# Shaping a minibinder against a PqqD family protein

We begin with an 88-residue minibinder, modelled lying along an exposed strand of its target, a PqqD family protein from a Gemmatimonadaceae bacterium. Every structure here, and every gain, loss or tie, comes from calculation rather than experiment.

The target sequence, possibly a single domain of the protein: MPLPIPHPDVIARALPDGSVLFHSSTEVYFGLNETGTLIWNALAEGAGSEEALTAAVLTRWPDASAGDVSCHVRELLADLSAEGLVVDPEAGVLRR

The starting design: MFELYLSRGFIIEIIEIRIEEGKAEIRFKVRSKKPSDFFFEIVELLLKELEKKYGGLPSGKLFRRFDFRPLNSNEDDPEVIVIIRFKL

Computed backbone of the complex, before any changes:
Amino acid sequence: MPLPIPHPDVIARALPDGSVLFHSSTEVYFGLNETGTLIWNALAEGAGSEEALTAAVLTRWPDASAGDVSCHVRELLADLSAEGLVVDPEAGVLRR
Amino acid sequence: MFELYLSRGFIIEIIEIRIEEGKAEIRFKVRSKKPSDFFFEIVELLLKELEKKYGGLPSGKLFRRFDFRPLNSNEDDPEVIVIIRFKL
């Protein structure tokens, strides 16, 4: 399944222990913890799969449970989508 | 280049931190008529203060929505009260 990418209207600012997101079109603010920030940054850099996101988290925190990390990745992606913070990268790329 | 005033503590002050029933409410005094221009700095100050006083936000929650609400004041008042509410 292709991953979404950050919505172009979302502004992110890194903080020492996380980040803050602002959706400039909806004018809503959000916070990410350190793990959420790592996942968000990976989406912004073009991560291609949930497995790649899970691996990135486990590289940073190798003692974490792979199952728990995978669950957190899926939950975060669902939350980001529900708030309109990400978009389907295939929206502009249709073959046919 | 315009230098940010937020690092000095004169622009943004935390007035009150209230944590009850898994929710946080923080009140700030902001010396600006457009406190939304300083939202990132306000949240940064909030998170630093929560780290110092409470050991940070509960771990394991990757994502939070912040309800940011500047309270209206007199048009002549140079200070605005800002309330941030969120679920822990």
């Amino acid at each position: 399944m292709p991953l979404p990418i950050p919505h172009p209207d979302v502004i992110a600012r890194a903080l020492p222990d996380g980040s803050v997101l602002f959706h400039s079109s909806t004018e809503v603010y959000f916070g990410l913890n350190e793990t959420g920030t790592l996942i968000w940054n990976a989406l912004a850099e073009g991560a291609g799969s949930e497995e790649a996101l899970t691996a990135a988290v486990l590289t940073r925190w190798p003692d974490a449970s792979a199952g728990d990390v995978s669950c957190h990745v899926r939950e975060l992606l669902a939350d980001l989508s529900a708030e309109g913070l990400v978009v389907d990268p295939e929206a502009g790329v249709l073959r046919r | 280049m315009f230098e940010l005033y937020l690092s000095r503590g004169f622009i943004i002050e935390i007035i009150e931190i209230r944590i009850e029933e898994g929710k946080a409410e923080i009140r700030f005094k902001v010396r600006s008529k457009k406190p939304s221009d300083f939202f990132f700095e306000i949240v940064e100050l909030l998170l630093k203060e929560l780290e110092k006083k409470y050991g940070g936000l509960p771990s394991g929650k990757l994502f939070r929505r912040f309800d940011f609400r500047p309270l209206n004041s007199n048009e002549d008042d140079p200070e605005v009260i800002v309330i941030i509410r969120f679920k822990l």

The binder's fourth strand pairs with the target's backbone at Tyr29 and Gly31. At the head of that strand, binder Phe63 sits between the target's sheet and a helix, among Phe30, Leu32, Leu76 and Leu80. The binder loop just before it meets target Asn33, while the binder's first helix covers target Arg13, Leu15 and Val20. Each candidate is built on the working design, the best so far, and compared with it.

## 1. L62A

L62A gives a far poorer predicted binder. In the binder's loop, Leu62 makes a backbone hydrogen bond with target Asn33 and rests against Thr35, Gly36, His72 and Leu76. With alanine, the model finds no reliable pose. We can infer that this version of the loop depends on the larger side chain, and we keep the starting design.

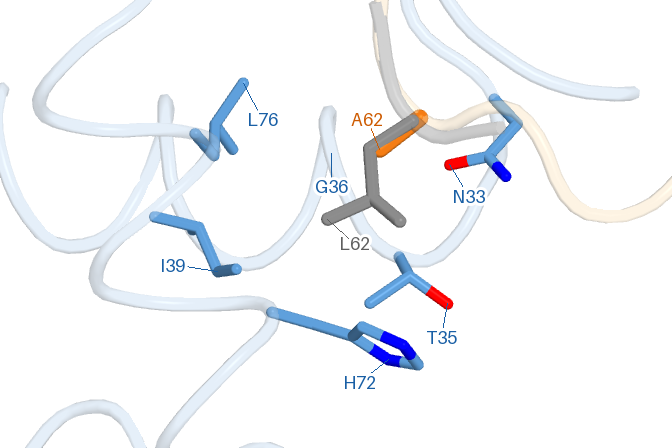
L62A near target Asn33, His72 and Leu76, with the old side chain gray, the new one orange and target residues blue. Here and below, any dashes link polar atoms that lie close in one sampled model; the text follows the consensus of the predictions, so the two can differ.

## 2. L62H/R64F/R65K

This candidate, L62H/R64F/R65K, scores far below the starting design in the prediction. Histidine brings polarity to the binder's loop, phenylalanine replaces the arginine whose backbone pairs with target Gly31, and lysine shortens the side chain that reaches target Glu83. No convincing complex forms, and we cannot blame any one change.

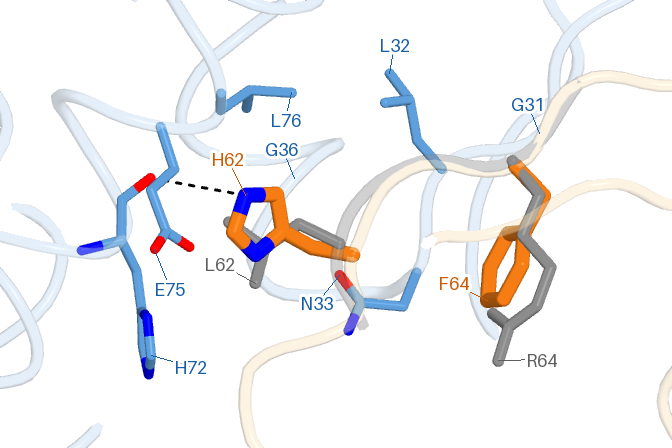
L62H and R64F with target Gly31, Asn33, His72 and Leu76.

## 3. F68L

With F68L, we see a large predicted loss. Binder Phe68, farther along the pairing strand, leans on target Tyr29. Leucine is still hydrophobic, yet the placement becomes uncertain, which suggests that the tyrosine is better served by a broad aromatic neighbour.

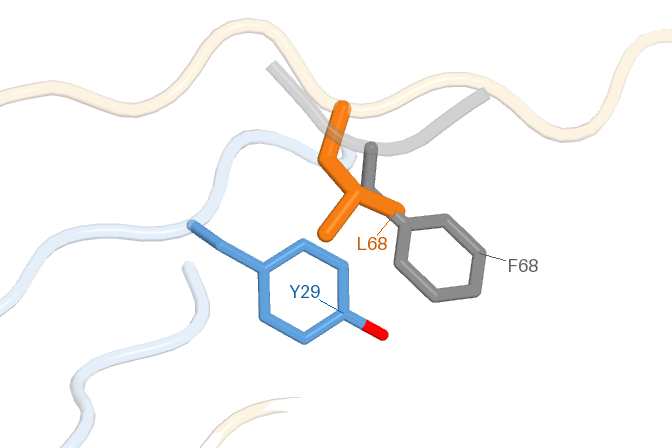
F68L beside target Tyr29.

## 4. E41M/E44I/F66L

E41M/E44I/F66L is a much poorer predicted binder. On the binder's helix, Glu41 has no persistent target contact and Glu44 touches target Leu15. Binder Phe66 pairs with target Tyr29 and covers Phe30 and Gly31. Removing that ring may be why no dependable pose remains, but the helix also loses charge, so the cause stays open.

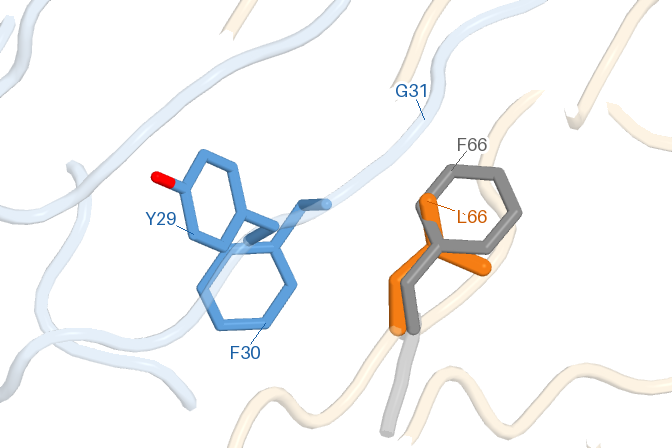
F66L against target Tyr29, Phe30 and Gly31.

## 5. G60K/R64Y/R65K

G60K/R64Y/R65K brings a predicted gain. Where binder Gly60 only grazed target Asn33, lysine now lies against target His72. Binder Tyr64 keeps the backbone bond to target Gly31 and adds packing there, plausibly because a glycine leaves room for a ring. Binder Lys65 preserves the salt bridge to target Glu83.

Elsewhere, binder Phe40 and Val43 reach target Tyr29, and binder Glu44 forms a salt bridge with target Arg13, although contacts with target Val20 and Gly36 thin out. The credit belongs to the changes as a group, and they become the working design.

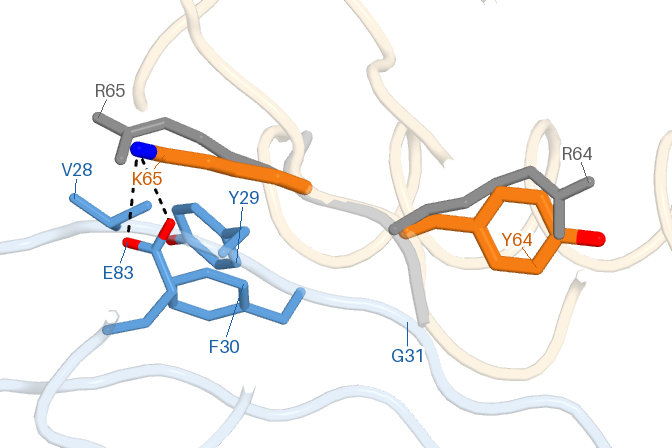
R64Y and R65K along target Val28, Phe30, Gly31 and Glu83.

## 6. F40W/L62A/F63L

For F40W/L62A/F63L, the predicted loss is large. The binder's Phe40, on target Arg13, Val20, Phe22 and Tyr29, grows bulkier, while its Leu62 and Phe63 both shrink. The model cannot settle on a pose. Underfilling the hydrophobic pocket around Phe63 is one possible reason, but this combination does not isolate it.

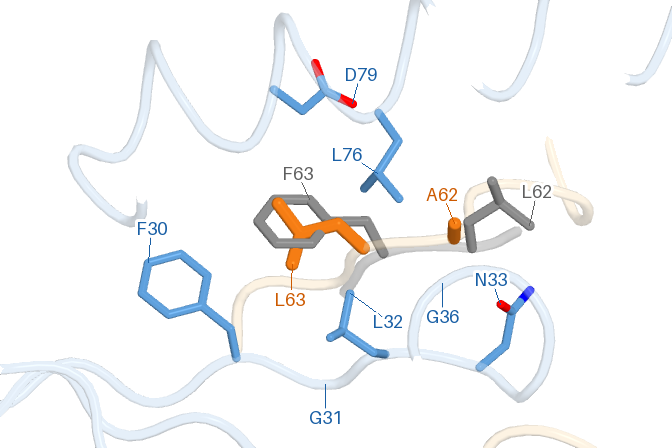
F63L and L62A among target Phe30, Leu32, Asn33 and Leu76.

## 7. L47F

L47F leaves predicted binding about level. On the binder's helix, Leu47 touches target Gly31, whereas phenylalanine contacts target Leu15. Binder Phe39 regains target Val20, but binder Phe40 and Val43 let go of target Tyr29. It looks like an even trade, and leucine stays.

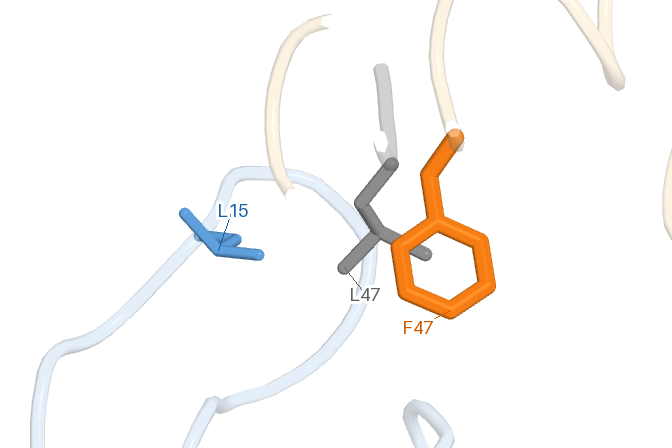
L47F near target Leu15, with the old binder laid onto the new pose.

## 8. K65N

K65N scores far below the working design in the model. Binder Lys65 stretches across target Val28 and Phe30 to a salt bridge with Glu83. Asparagine is short and neutral, and no credible pose survives. Since arginine also made these contacts, length and positive charge are probably what this spot needs.

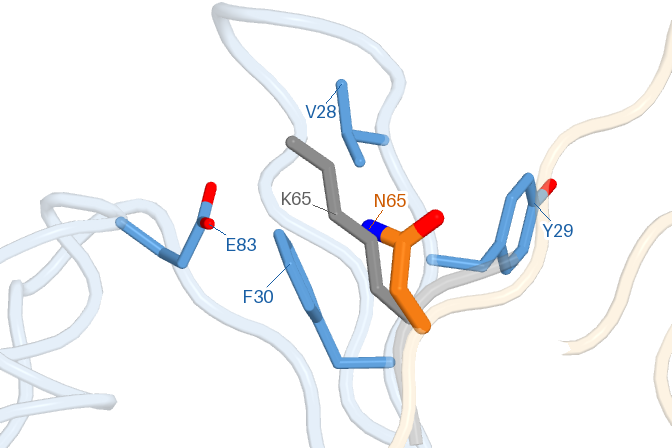
K65N with target Val28, Phe30 and Glu83.

## 9. L47T/K61H/K87Y

Here L47T/K61H/K87Y yields a far poorer predicted binder. Threonine puts a small polar group where binder Leu47 met target Gly31. Histidine replaces binder Lys61, whose backbone bonds to target Asn33, and tyrosine removes binder Lys87's salt bridge to target Asp79. With the pose unresolved, we cannot separate the effects of lost packing and lost charge.

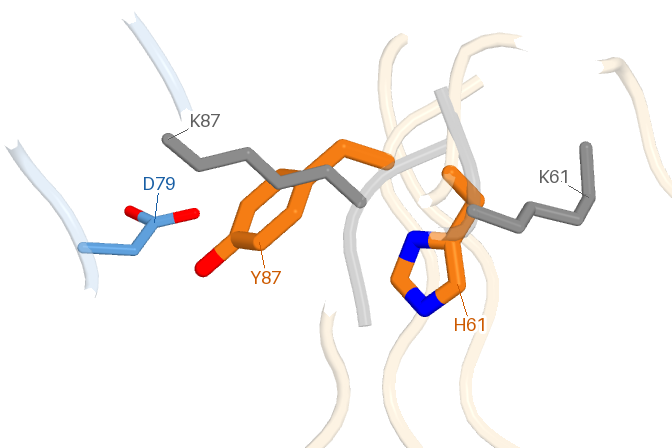
K61H and K87Y with target Asp79.

## 10. L62A

On the present working design, L62A is a better predicted binder. Binder Ala62 gives up leucine's contacts with target Thr35, His72 and Leu76 but holds its backbone bond to Asn33. Binder Glu51 gains a hydrogen bond to that same asparagine, while binder Glu44 loses its salt bridge to target Arg13.

Notice that this very change was a large predicted loss on the starting design. Perhaps, with G60K/R64Y/R65K supporting the interface, a small side chain now lets the loop settle. The effect of a change depends on its neighbours, and we carry Ala62 forward.

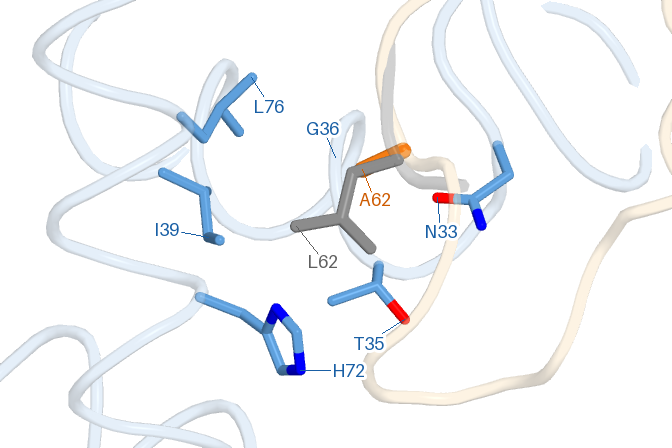
L62A beside target Asn33, Thr35, His72 and Leu76.

## 11. L47F/L57Y/F63Y

A predicted loss follows L47F/L57Y/F63Y. Binder Phe47 spreads over more of the target, including Leu15 and Asn33, and binder Glu51 loses its hold on that asparagine. Binder Tyr57 trades target Asn33, Glu34 and Trp61 for Ala64. Binder Tyr63 keeps target Phe30, Leu76 and Asp79 but loses Leu32, Leu80, Glu83 and Leu85. Its hydroxyl may suit the greasy pocket poorly, though the other changes could contribute.

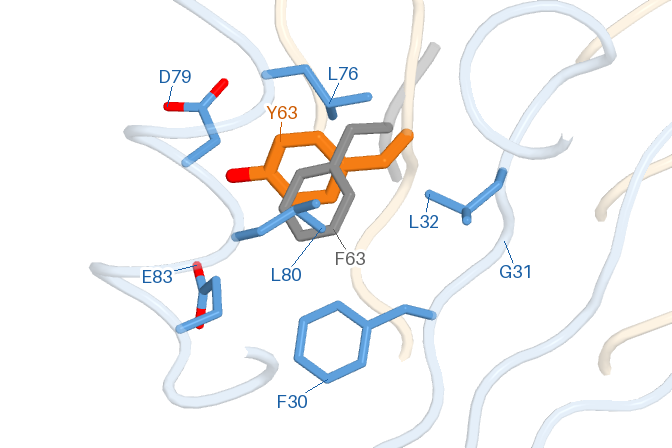
F63Y among target Phe30, Leu32, Leu76 and Leu80.

## 12. E44N

E44N makes a poorer predicted binder. Both glutamate and asparagine at this binder helix position touch target Leu15, so the contacts do not explain the result. Asparagine's weaker preference for helices might matter, as might the loss of negative charge near target Arg13.

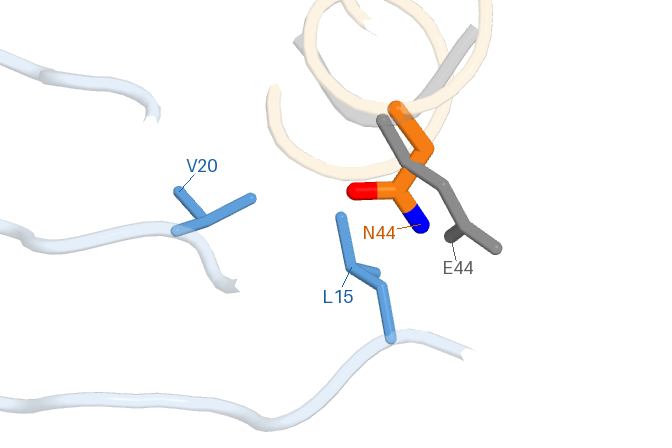
E44N beside target Leu15 and Val20.

## 13. F40E

The model scores F40E below the working design. Binder Glu40 gains a salt bridge to target Arg13, but abandons the ring's contacts with Val20, Phe22 and Tyr29. Apparently a charge pair does not repay the hydrophobic cover given up.

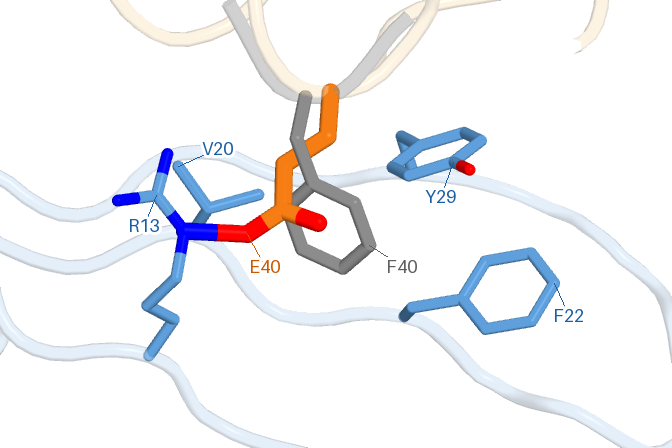
F40E with target Arg13, Val20, Phe22 and Tyr29.

## 14. Y64V

Y64V causes a large predicted loss. Binder Tyr64 pairs with target Gly31 through its backbone, which valine could also do, yet no trustworthy pose emerges. Both arginine and tyrosine have supported this pairing, so a short, branched side chain may offer too little reach.

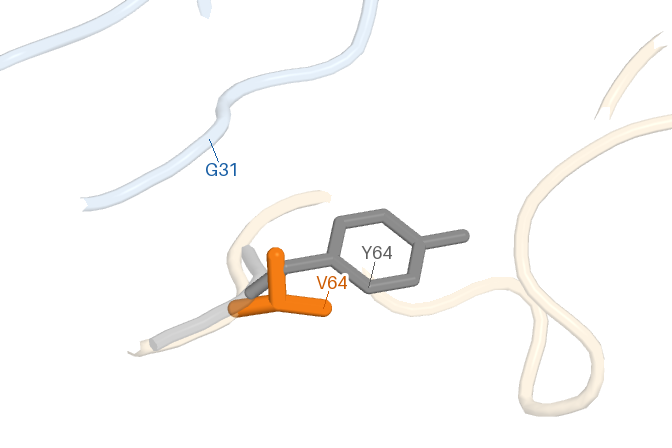
Y64V opposite target Gly31.

## 15. S59Y

With S59Y we have a better predicted binder. In the binder's loop, Ser59 offered a backbone hydrogen bond to target His72. Tyrosine instead nestles against target Trp61, Ala64, Val69 and His72, a largely nonpolar and aromatic patch. That added packing seems to outweigh the loss of binder Glu51's hydrogen bond to target Asn33. Tyr59 joins the working design.

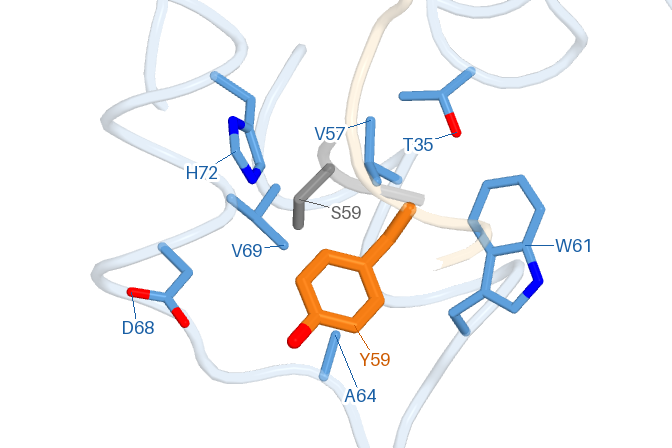
S59Y among target Trp61, Ala64, Val69 and His72.

## 16. D67T

D67T makes essentially no predicted difference. Binder Asp67 lies in the pairing strand without a lasting target contact, and threonine merely brushes target Val28. The position seems peripheral, and we keep aspartate.

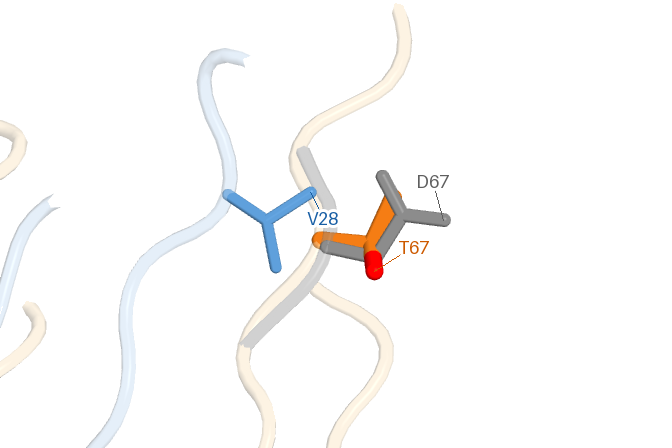
D67T near target Val28.

## 17. F40M/L47F/K61P

F40M/L47F/K61P scores far below the working design, by prediction, and the binder shifts on the target. Binder Met40 touches target Leu15 instead of Arg13, Val20 and Tyr29, and binder Phe47 finds no steady partner. Binder Pro61 makes a backbone bond to target Asn33, but lacks lysine's packing on His72, Glu75 and Leu76 and its salt bridge to Asp79.

The shift also brings binder Glu44 near target Asp17, like charge against like. Both helix and loop lose contacts, so we cannot single out a change.

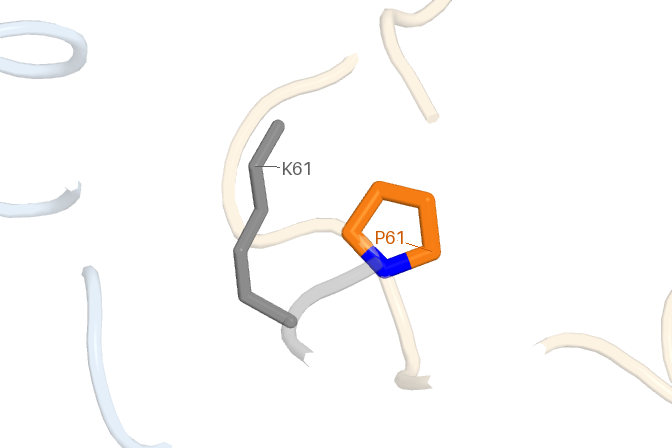
K61P, with the old binder laid onto the new pose.

## 18. F66Y

The predicted loss from F66Y is large. Binder Phe66 pairs with target Tyr29 and lies against it and Phe30. Tyrosine adds only a hydroxyl, yet the pose becomes unreliable. We may infer that this site has little room, or no partner, for a polar tip.

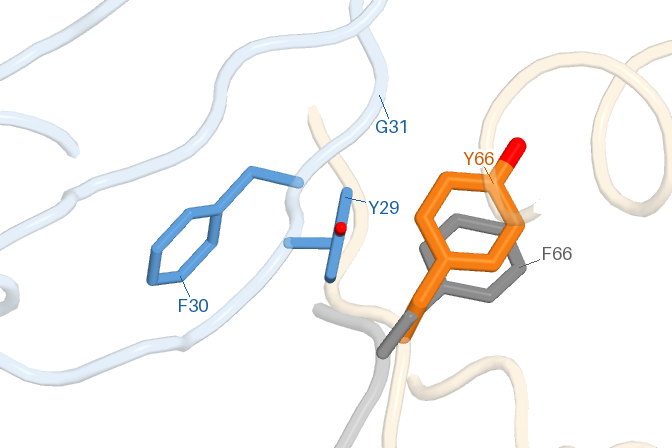
F66Y against target Tyr29, Phe30 and Gly31.

## What this target wants

The best design, from candidate 15, carries S59Y/G60K/L62A/R64Y/R65K. It is a far better predicted binder than the start, with a confidently modelled interface.

Its sequence: MFELYLSRGFIIEIIEIRIEEGKAEIRFKVRSKKPSDFFFEIVELLLKELEKKYGGLPYKKAFYKFDFRPLNSNEDDPEVIVIIRFKL

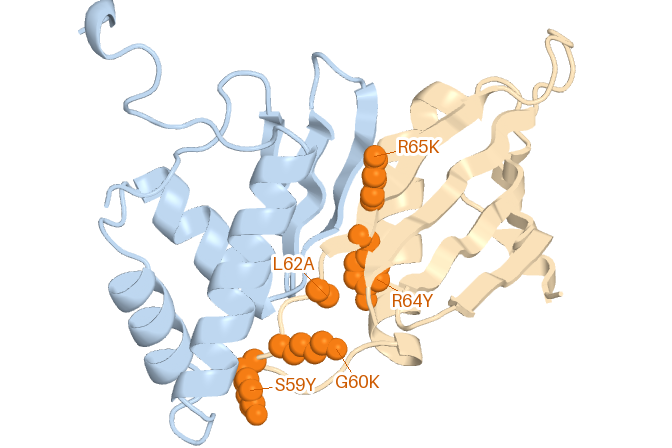
The whole final complex, with the target pale blue, the binder pale orange and side chains that differ from the start as orange spheres.

The predictions favor a binder strand paired with target Tyr29 and Gly31. Along it, they favor phenylalanine at binder positions 66 and 68, a sizeable residue such as tyrosine at 64, and a long positive side chain at 65 facing target Glu83. Binder Phe63 fills the hydrophobic pocket, although it was never changed alone.

In the binder's loop, they favor Tyr59 against target Trp61 and Val69, and Ala62 bonding to target Asn33, provided Lys60, Tyr64 and Lys65 accompany it. Binder Lys61 and Lys87 complement target Asp79. On the binder's helix, they favor Phe40 over target Val20 and Tyr29, and glutamate over asparagine at 44.

What they advise against is shortening binder residues 64, 65 or 68, adding a hydroxyl at 66, or trading the ring at 40 for a salt bridge.